How does a helical binder grip a patch built largely from loops? This site mixes ring-shaped and aliphatic side chains with charged groups and backbone atoms, so a partner must cover greasy surface while satisfying the polar groups beside it. The target is YajD, a putative HNH nuclease from Lentilactobacillus, possibly just one domain of it.

Target sequence: MIMHECSHVGCTELIPFNVRYCEKHKKQKAHEVIQSHKRNDKFWGFYQSQQWRKTRNAYMDGHPWCEECLRNGRHKLATSVDHIKPLKLCDENEQLSFDNLQSLCPSCHNYKTRQEQKSYINK

The starting design is an 88-residue minibinder: MVSEEEIEEFLDILDELSKEERDMVLQLAIRRFKKDPKLVKFVKKLLKTYGKGDRKEYKRLIRKIAKNEKAFYLMFGWAAQLKKHSEQ

Predicted starting complex, target first:
């Protein structure tokens, strides 16, 4: 069987050639990926909450059409529920308010995300 | 309980929608309520017969659909949203 060393710097564990990390460093790498997501999305826990999921599902039941497409004369199903006012700018009353939500199809969601990123960079 | 007045209003909205728009509402209901096969049966029948039957038959089907009040009011809202957009 062809063996090589674990790819973690300084590790000498011999593992099968088709595996990148030993079991220890495989778990460590998975943990680092999870922590990286938390650092890059300050509101990750909010979007994972049961309260948000219930709110999103209830909103989507009442608003299944992409609202941006509706405003532009198109009929597409929505796949996500976005905040109109970004979550980081919301007070507690706005985070779950239907008045601050909109349903979007993938294209409109991606466009909104790109525009918000441009706004952050230019400011 | 869904009233006859609400059923008449829903039919008025469906009449104002295009066939494509009506089909979108009814097909969404079939998917959303797939765990209720009796409801789906009646929605599928309405999908097949709209435009080919008469208003009495549509009302009969919608009364059966309306036994699931959540489904009726969701479909009503979905259709109303498309109608509002179709007007302007």
């Amino acid at each position: 069987m062809i063996m090589h060393e674990c790819s973690h710097v300084g590790c000498t564990e011999l593992i099968p050639f088709n595996v990148r990390y030993c079991e220890k460093h495989k778990k460590q790498k998975a943990h680092e990926v999870i922590q990286s997501h938390k650092r890059n999305d300050k509101f990750w826990g909010f979007y994972q909450s049961q309260q948000w999921r219930k709110t999103r599902n209830a909103y989507m039941d009442g608003h299944p059409w992409c609202e941006e497409c509706l405003r532009n004369g198109r009929h597409k199903l929505a796949t996500s529920v976005d905040h109109i006012k970004p979550l980081k700018l919301c007070d507690e009353n706005e985070q779950l308010s239907f008045d601050n939500l909109q349903s979007l199809c993938p294209s409109c969601h991606n466009y909104k995300t790109r525009q918000e990123q441009k706004s952050y960079i230019n400011k | 309980m869904v009233s006859e007045e609400e059923i008449e209003e829903f039919l008025d909205i469906l009449d104002e929608l295009s066939k494509e728009e009506r089909d979108m509402v009814l097909q969404l209901a079939i998917r959303r309520f797939k765990k209720d096969p009796k409801l789906v049966k009646f929605v599928k029948k309405l999908l097949k017969t709209y435009g080919k039957g008469d208003r009495k038959e549509y009302k009969r089907l919608i009364r059966k659909i309306a036994k699931n009040e959540k489904a009726f009011y969701l479909m009503f809202g979905w259709a109303a949203q498309l109608k509002k957009h179709s007007e302007q």

On the target, the site comprises helical M60, D61, G62 and L70, strand residue T79, and loop residues P64, W65 and G73 through A78. The binder meets it with helices 2 and 5. All structures and effects here are computed predictions, not measurements. Each round alters the template, meaning the best design so far, and is compared with it.

## Round 1: position 32

The first swap is R to N at position 32, in helix 2, where the arginine forms a salt bridge with the target's D61. The predicted interaction suffers, and the template stays. Asparagine makes no lasting contact, probably because it is short and uncharged. The binder's Q81 also loses its hydrogen bonds to the target's G62 and W65.

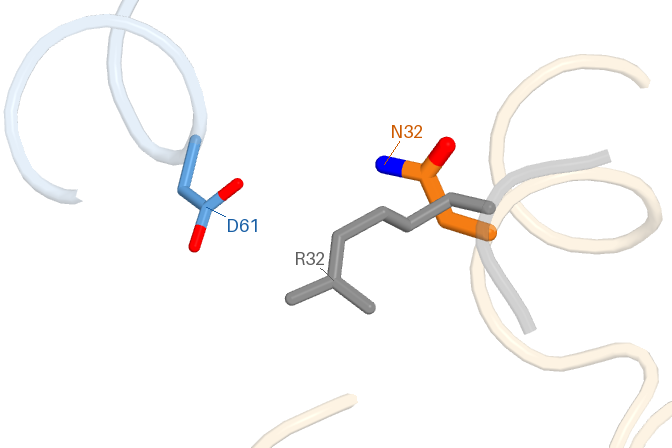
R to N at position 32 beside D61, with the old side chain gray, the new one orange and target residues blue. Each close-up shows one of several predicted models, with close polar atoms joined by dashes; the text counts only contacts that most of the models share.

## Round 2: position 74

Next is L to F at position 74, in helix 5, whose leucine rests against the target's D61. Modelled binding is severely impaired, so leucine remains. The variant has no reliable placement on the target; a rigid ring may be too bulky here.

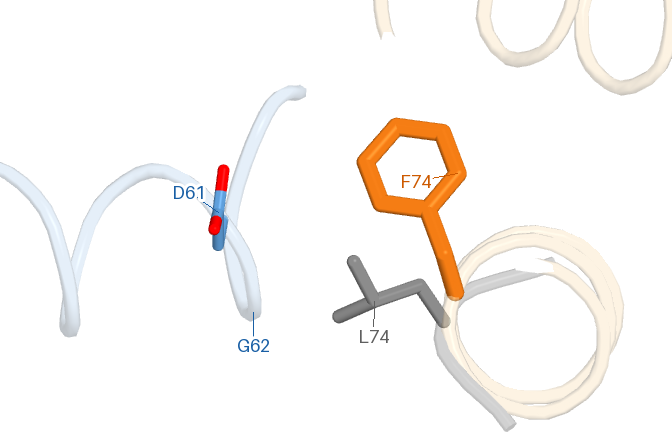
L to F at position 74, overlaid on the earlier pose, with target D61 and G62.

## Round 3: positions 21 and 32

This round combines E to D at position 21 with R to E at position 32, both in helix 2. The old residues touch the target's H75 and D61, respectively. The computed verdict is a large loss, and neither swap is kept. No trustworthy pose emerges. Repulsion between the new glutamate and D61 is plausible, but this pair cannot apportion blame.

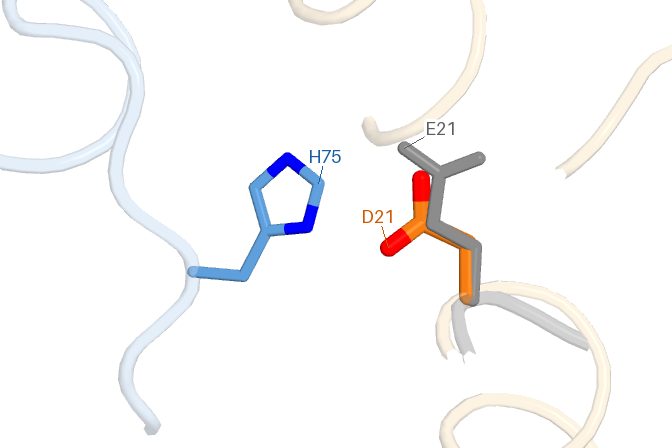
E to D at position 21, overlaid on the earlier pose, with target H75.

## Round 4: positions 24 and 81

The swaps are M to I at position 24 and Q to R at position 81. The methionine, in helix 2, lies against the target's W65 and H75; the glutamine, in helix 5, hydrogen-bonds to W65 and the G62 backbone. With both swaps, predicted affinity falls, leaving the template as it is. The pose is uncertain, and either isoleucine's branching or arginine's length and charge could be responsible.

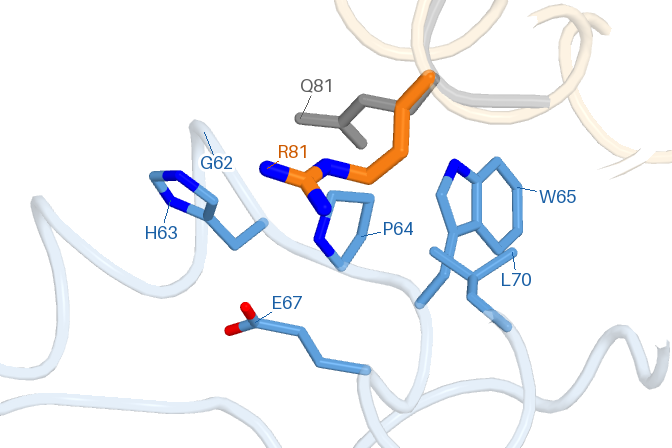
Q to R at position 81, overlaid on the earlier pose, with target residues including G62, W65 and L70.

## Round 5: position 28

Here the swap is L to A at position 28, where helix 2 contacts the target's P64, W65 and L77. The predicted interaction benefits greatly, and this becomes the template.

Alanine touches only W65, but the binder shifts. Its E20 now hydrogen-bonds to the target's H75, and its R31 to the A78 backbone, while helix 5 gives up some contacts. My reading is that leucine props the surfaces apart, and a methyl group lets helix 2 settle more favorably.

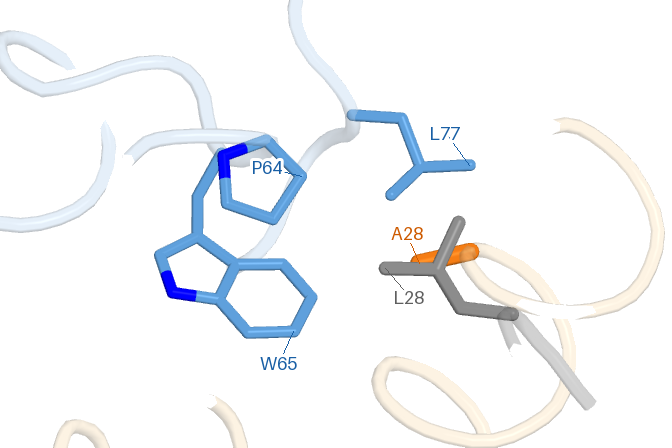
L to A at position 28, with target P64, W65 and L77.

## Round 6: positions 24 and 85

M to Q at position 24 comes with H to V at position 85. The methionine now spans the target's W65, H75 and K76, while the histidine, in helix 5, leans on L70. Computed binding is badly impaired, and both swaps are dropped. No dependable pose remains. An amide may suit the ring surfaces poorly, or valine may lack reach; the effects are inseparable.

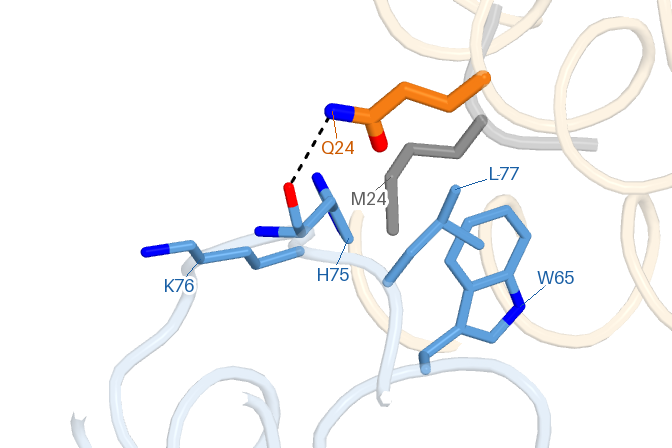
M to Q at position 24, with target W65, H75, K76 and L77.

## Round 7: position 32

This time it is R to Y at position 32, whose arginine both lies against the target's D61 and pairs with its charge. The prediction is a heavy loss, so arginine stays. The model cannot place the variant with confidence. Tyrosine offers size and a hydrogen-bond donor, but apparently neither replaces a positive charge on a flexible chain.

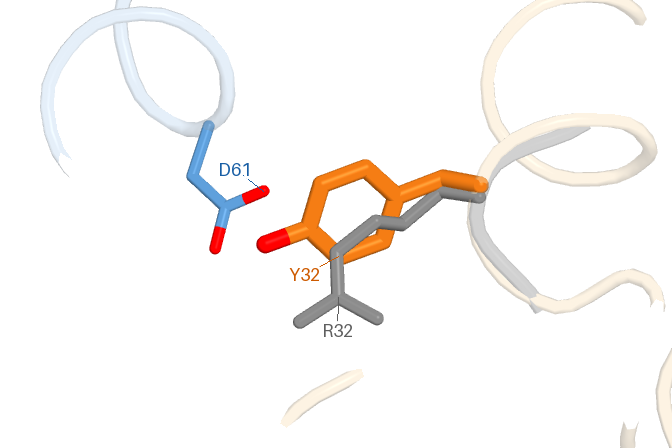
R to Y at position 32, overlaid on the earlier pose, with target D61.

## Round 8: positions 24 and 25

Two neighbors in helix 2 change: M to L at position 24 and V to I at position 25. The methionine covers the target's W65, H75 and K76, whereas the valine only grazes W65. With this pair, expected affinity rises, and both swaps enter the template.

Leucine keeps methionine's partners, and isoleucine sits properly against W65. The binder's Q81 and L82 regain contact with the target's W65 and H75, respectively, though the binder's E20 lets go of H75. Fuller hydrophobic coverage of the tryptophan is a reasonable explanation, but neither swap can claim the gain alone.

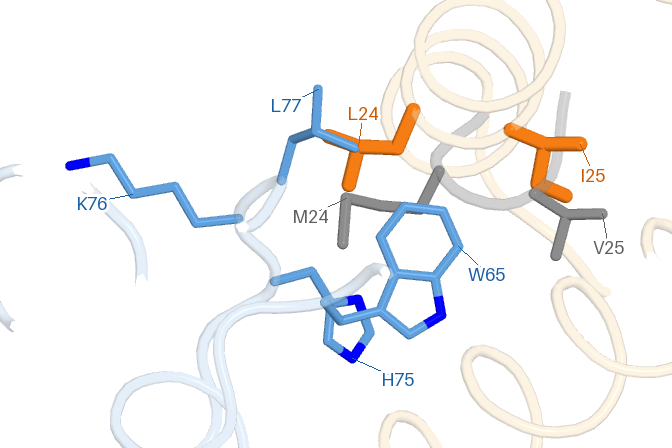
M to L at position 24 and V to I at position 25, with target W65, H75, K76 and L77.

## Round 9: position 32

The swap is R to T at position 32, again the salt-bridge partner of the target's D61. The modelled interaction suffers, and the template is retained. Threonine merely brushes D61. The binder's A28 picks up the target's P64, which seems insufficient compensation for the missing ion pair.

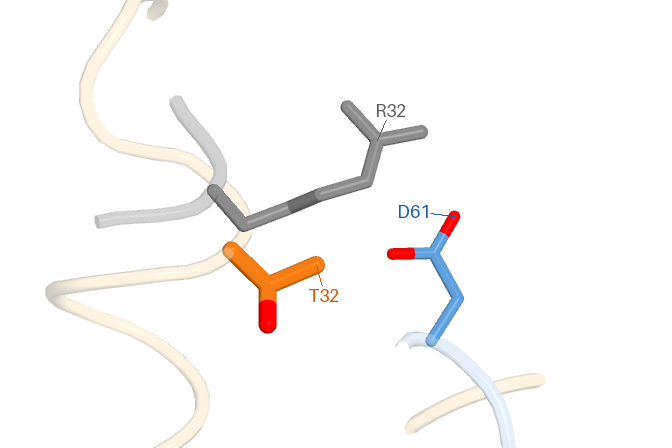
R to T at position 32, with target D61.

## Round 10: position 76

F to L at position 76 alters a helix 5 residue with no consistent target contact. Predicted binding is essentially unchanged, and the swap is not adopted. Leucine also stays clear of the target, which probably explains the indifference, although the binder's W78 gains a backbone hydrogen bond with the target's W65.

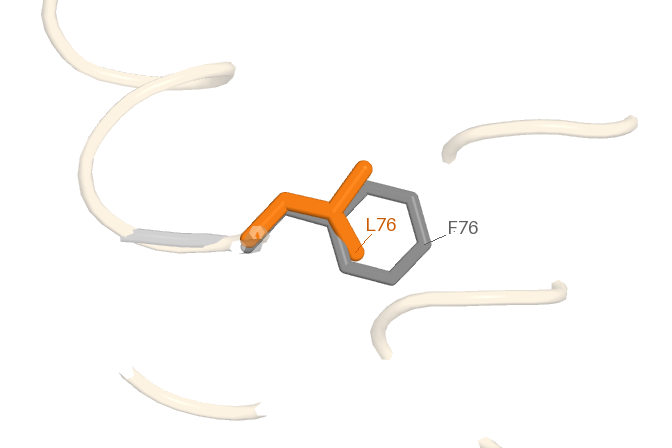
F to L at position 76, with no target residue near enough to draw.

## Round 11: position 21

E to D at position 21 now appears alone. The glutamate touches the target's H75 and hydrogen-bonds to it. The computed verdict is a gain, and aspartate joins the template.

It makes the same contacts, so these do not explain the improvement; perhaps a shorter chain sacrifices less freedom on binding. The result points toward the charge reversal at position 32 as round 3's problem, though the template has changed since.

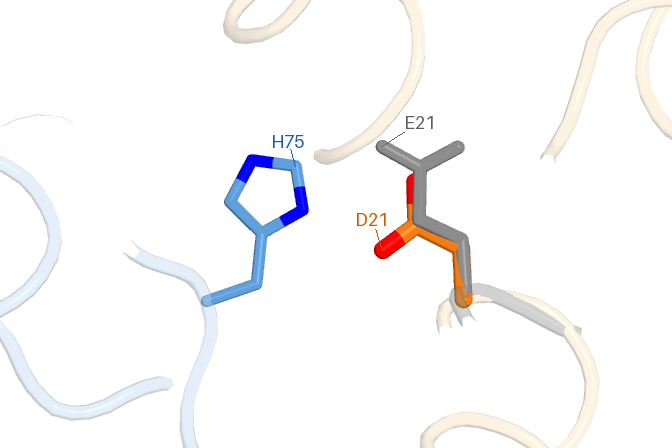
E to D at position 21, with target H75.

## Round 12: position 82

Next comes L to A at position 82, in helix 5, where leucine lies across the target's W65 and H75. With alanine, predicted affinity falls steeply, so leucine is kept.

Alanine still touches W65 but meets H75 only through a backbone hydrogen bond. The binder's W78 stops nestling against the target's W65, and the binder's Q81 loses its hydrogen bond to that residue. Unlike at position 28, leucine's bulk here seems to support the surrounding interface.

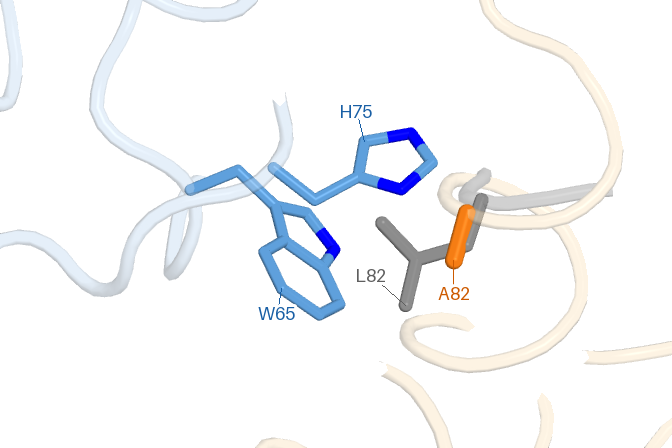
L to A at position 82, with target W65 and H75.

## Round 13: position 32

R to N at position 32 returns on the current template, where arginine still pairs with the target's D61. The predicted interaction suffers greatly, and the swap is discarded. Asparagine does hydrogen-bond to D61 this time, but the binder's D21 and Q81 lose their hydrogen bonds to the target. A neutral bond appears to be a poor substitute for the salt bridge.

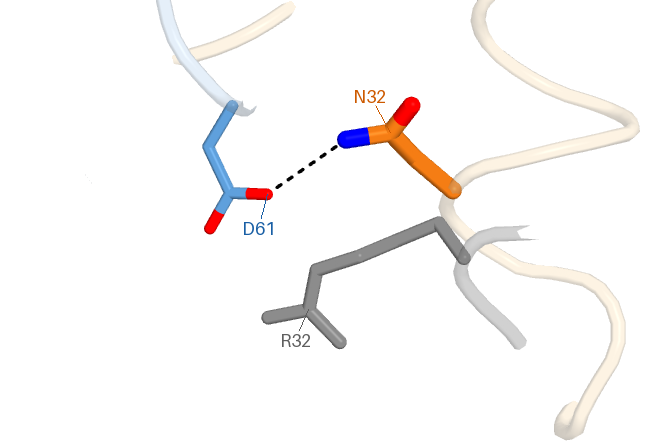
R to N at position 32, with target D61.

## Round 14: positions 74 and 82

Helix 5 receives L to M at position 74 and L to F at position 82. The first leucine touches the target's D61, the second W65 and H75. Expected binding is strongly impaired, and both leucines stay. Without a credible pose, I can only suggest that one or both replacements fit the available space poorly.

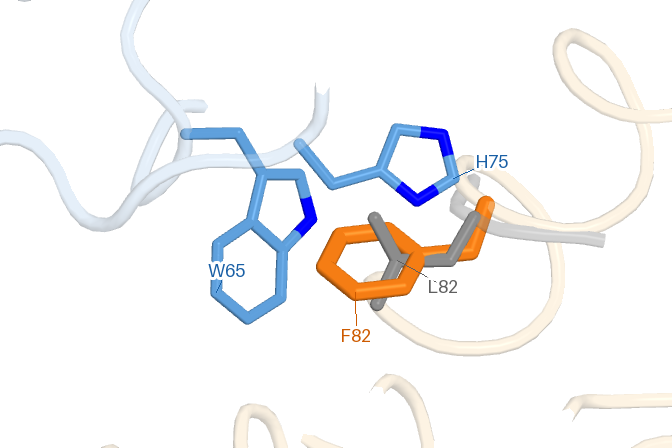
L to F at position 82, overlaid on the earlier pose, with target W65 and H75.

## Round 15: position 40

V to K at position 40 changes a helix 3 residue that makes no steady contact with the target. The predicted effect is about neutral, and the template stands. Lysine finds no partner either, so its charge presumably lies too far away to matter.

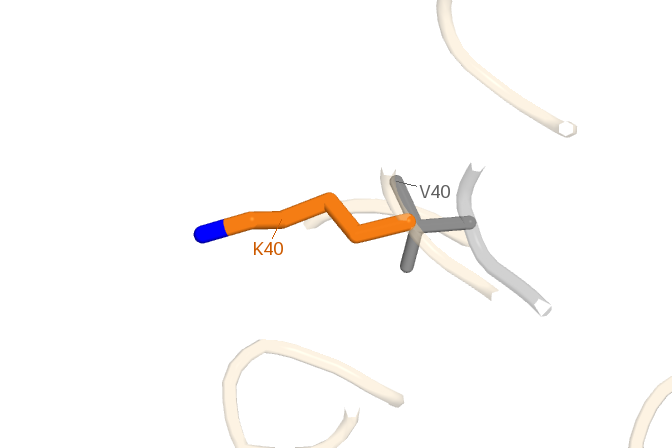
V to K at position 40, with no target residue close enough to show.

## Round 16: positions 78 and 82

W to V at position 78 accompanies L to Y at position 82. The tryptophan, in helix 5, hydrogen-bonds to the target's D61 backbone and covers P64 and W65; the leucine contacts W65 and H75. With these swaps, computed affinity drops sharply, and neither is carried forward. No convincing pose is found. Valine lacks the indole's broad face and donor, and tyrosine may crowd the target's rings, but their contributions cannot be separated.

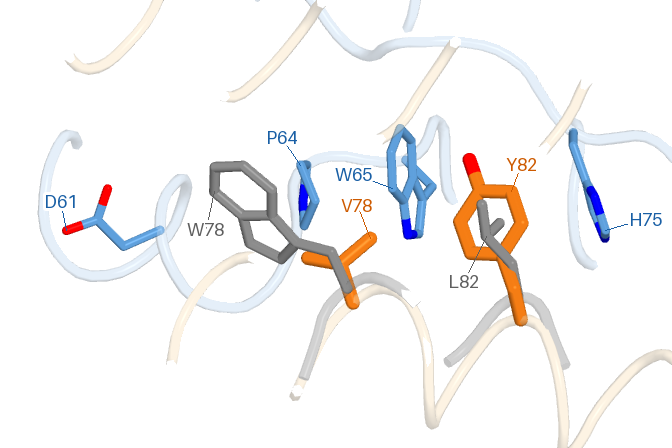
W to V at position 78 and L to Y at position 82, overlaid on the earlier pose, with target D61, P64, W65 and H75.

## What this target wants

The best design is the round 11 template, carrying D21, L24, I25 and A28. It is predicted to bind far better than the start, with a confidently modelled interface.

Final sequence: MVSEEEIEEFLDILDELSKEDRDLILQAAIRRFKKDPKLVKFVKKLLKTYGKGDRKEYKRLIRKIAKNEKAFYLMFGWAAQLKKHSEQ

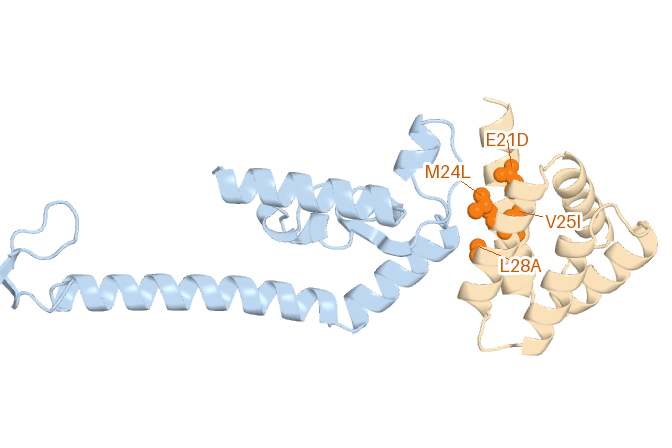
The final complex, with the target pale blue, the binder pale orange and side chains differing from the start as orange spheres.

The predictions favor a hydrophobic collar around the target's W65, with polar anchors nearby. On binder helix 2, that means small alanine at 28, leucine and isoleucine together at 24 and 25, aspartate at 21 facing the target's H75, and arginine at 32 pairing with the target's D61. The binder's R31 adds a hydrogen bond to the target's A78 backbone.

On helix 5, they favor leucine at 74 against the target's D61, and at 82 across its W65 and H75. The binder's W78, Q81 and H85 combine surface contact with hydrogen bonds to the target backbone and look worth preserving, though each is changed only in a paired swap.

The changes to avoid, by these predictions, are removing the positive charge at 32, restoring leucine at 28, placing phenylalanine at 74 and trimming 82 to alanine. Aromatics at 82 are also suspect, on paired evidence only. The swaps at 40 and 76, which make no steady target contact, offer little.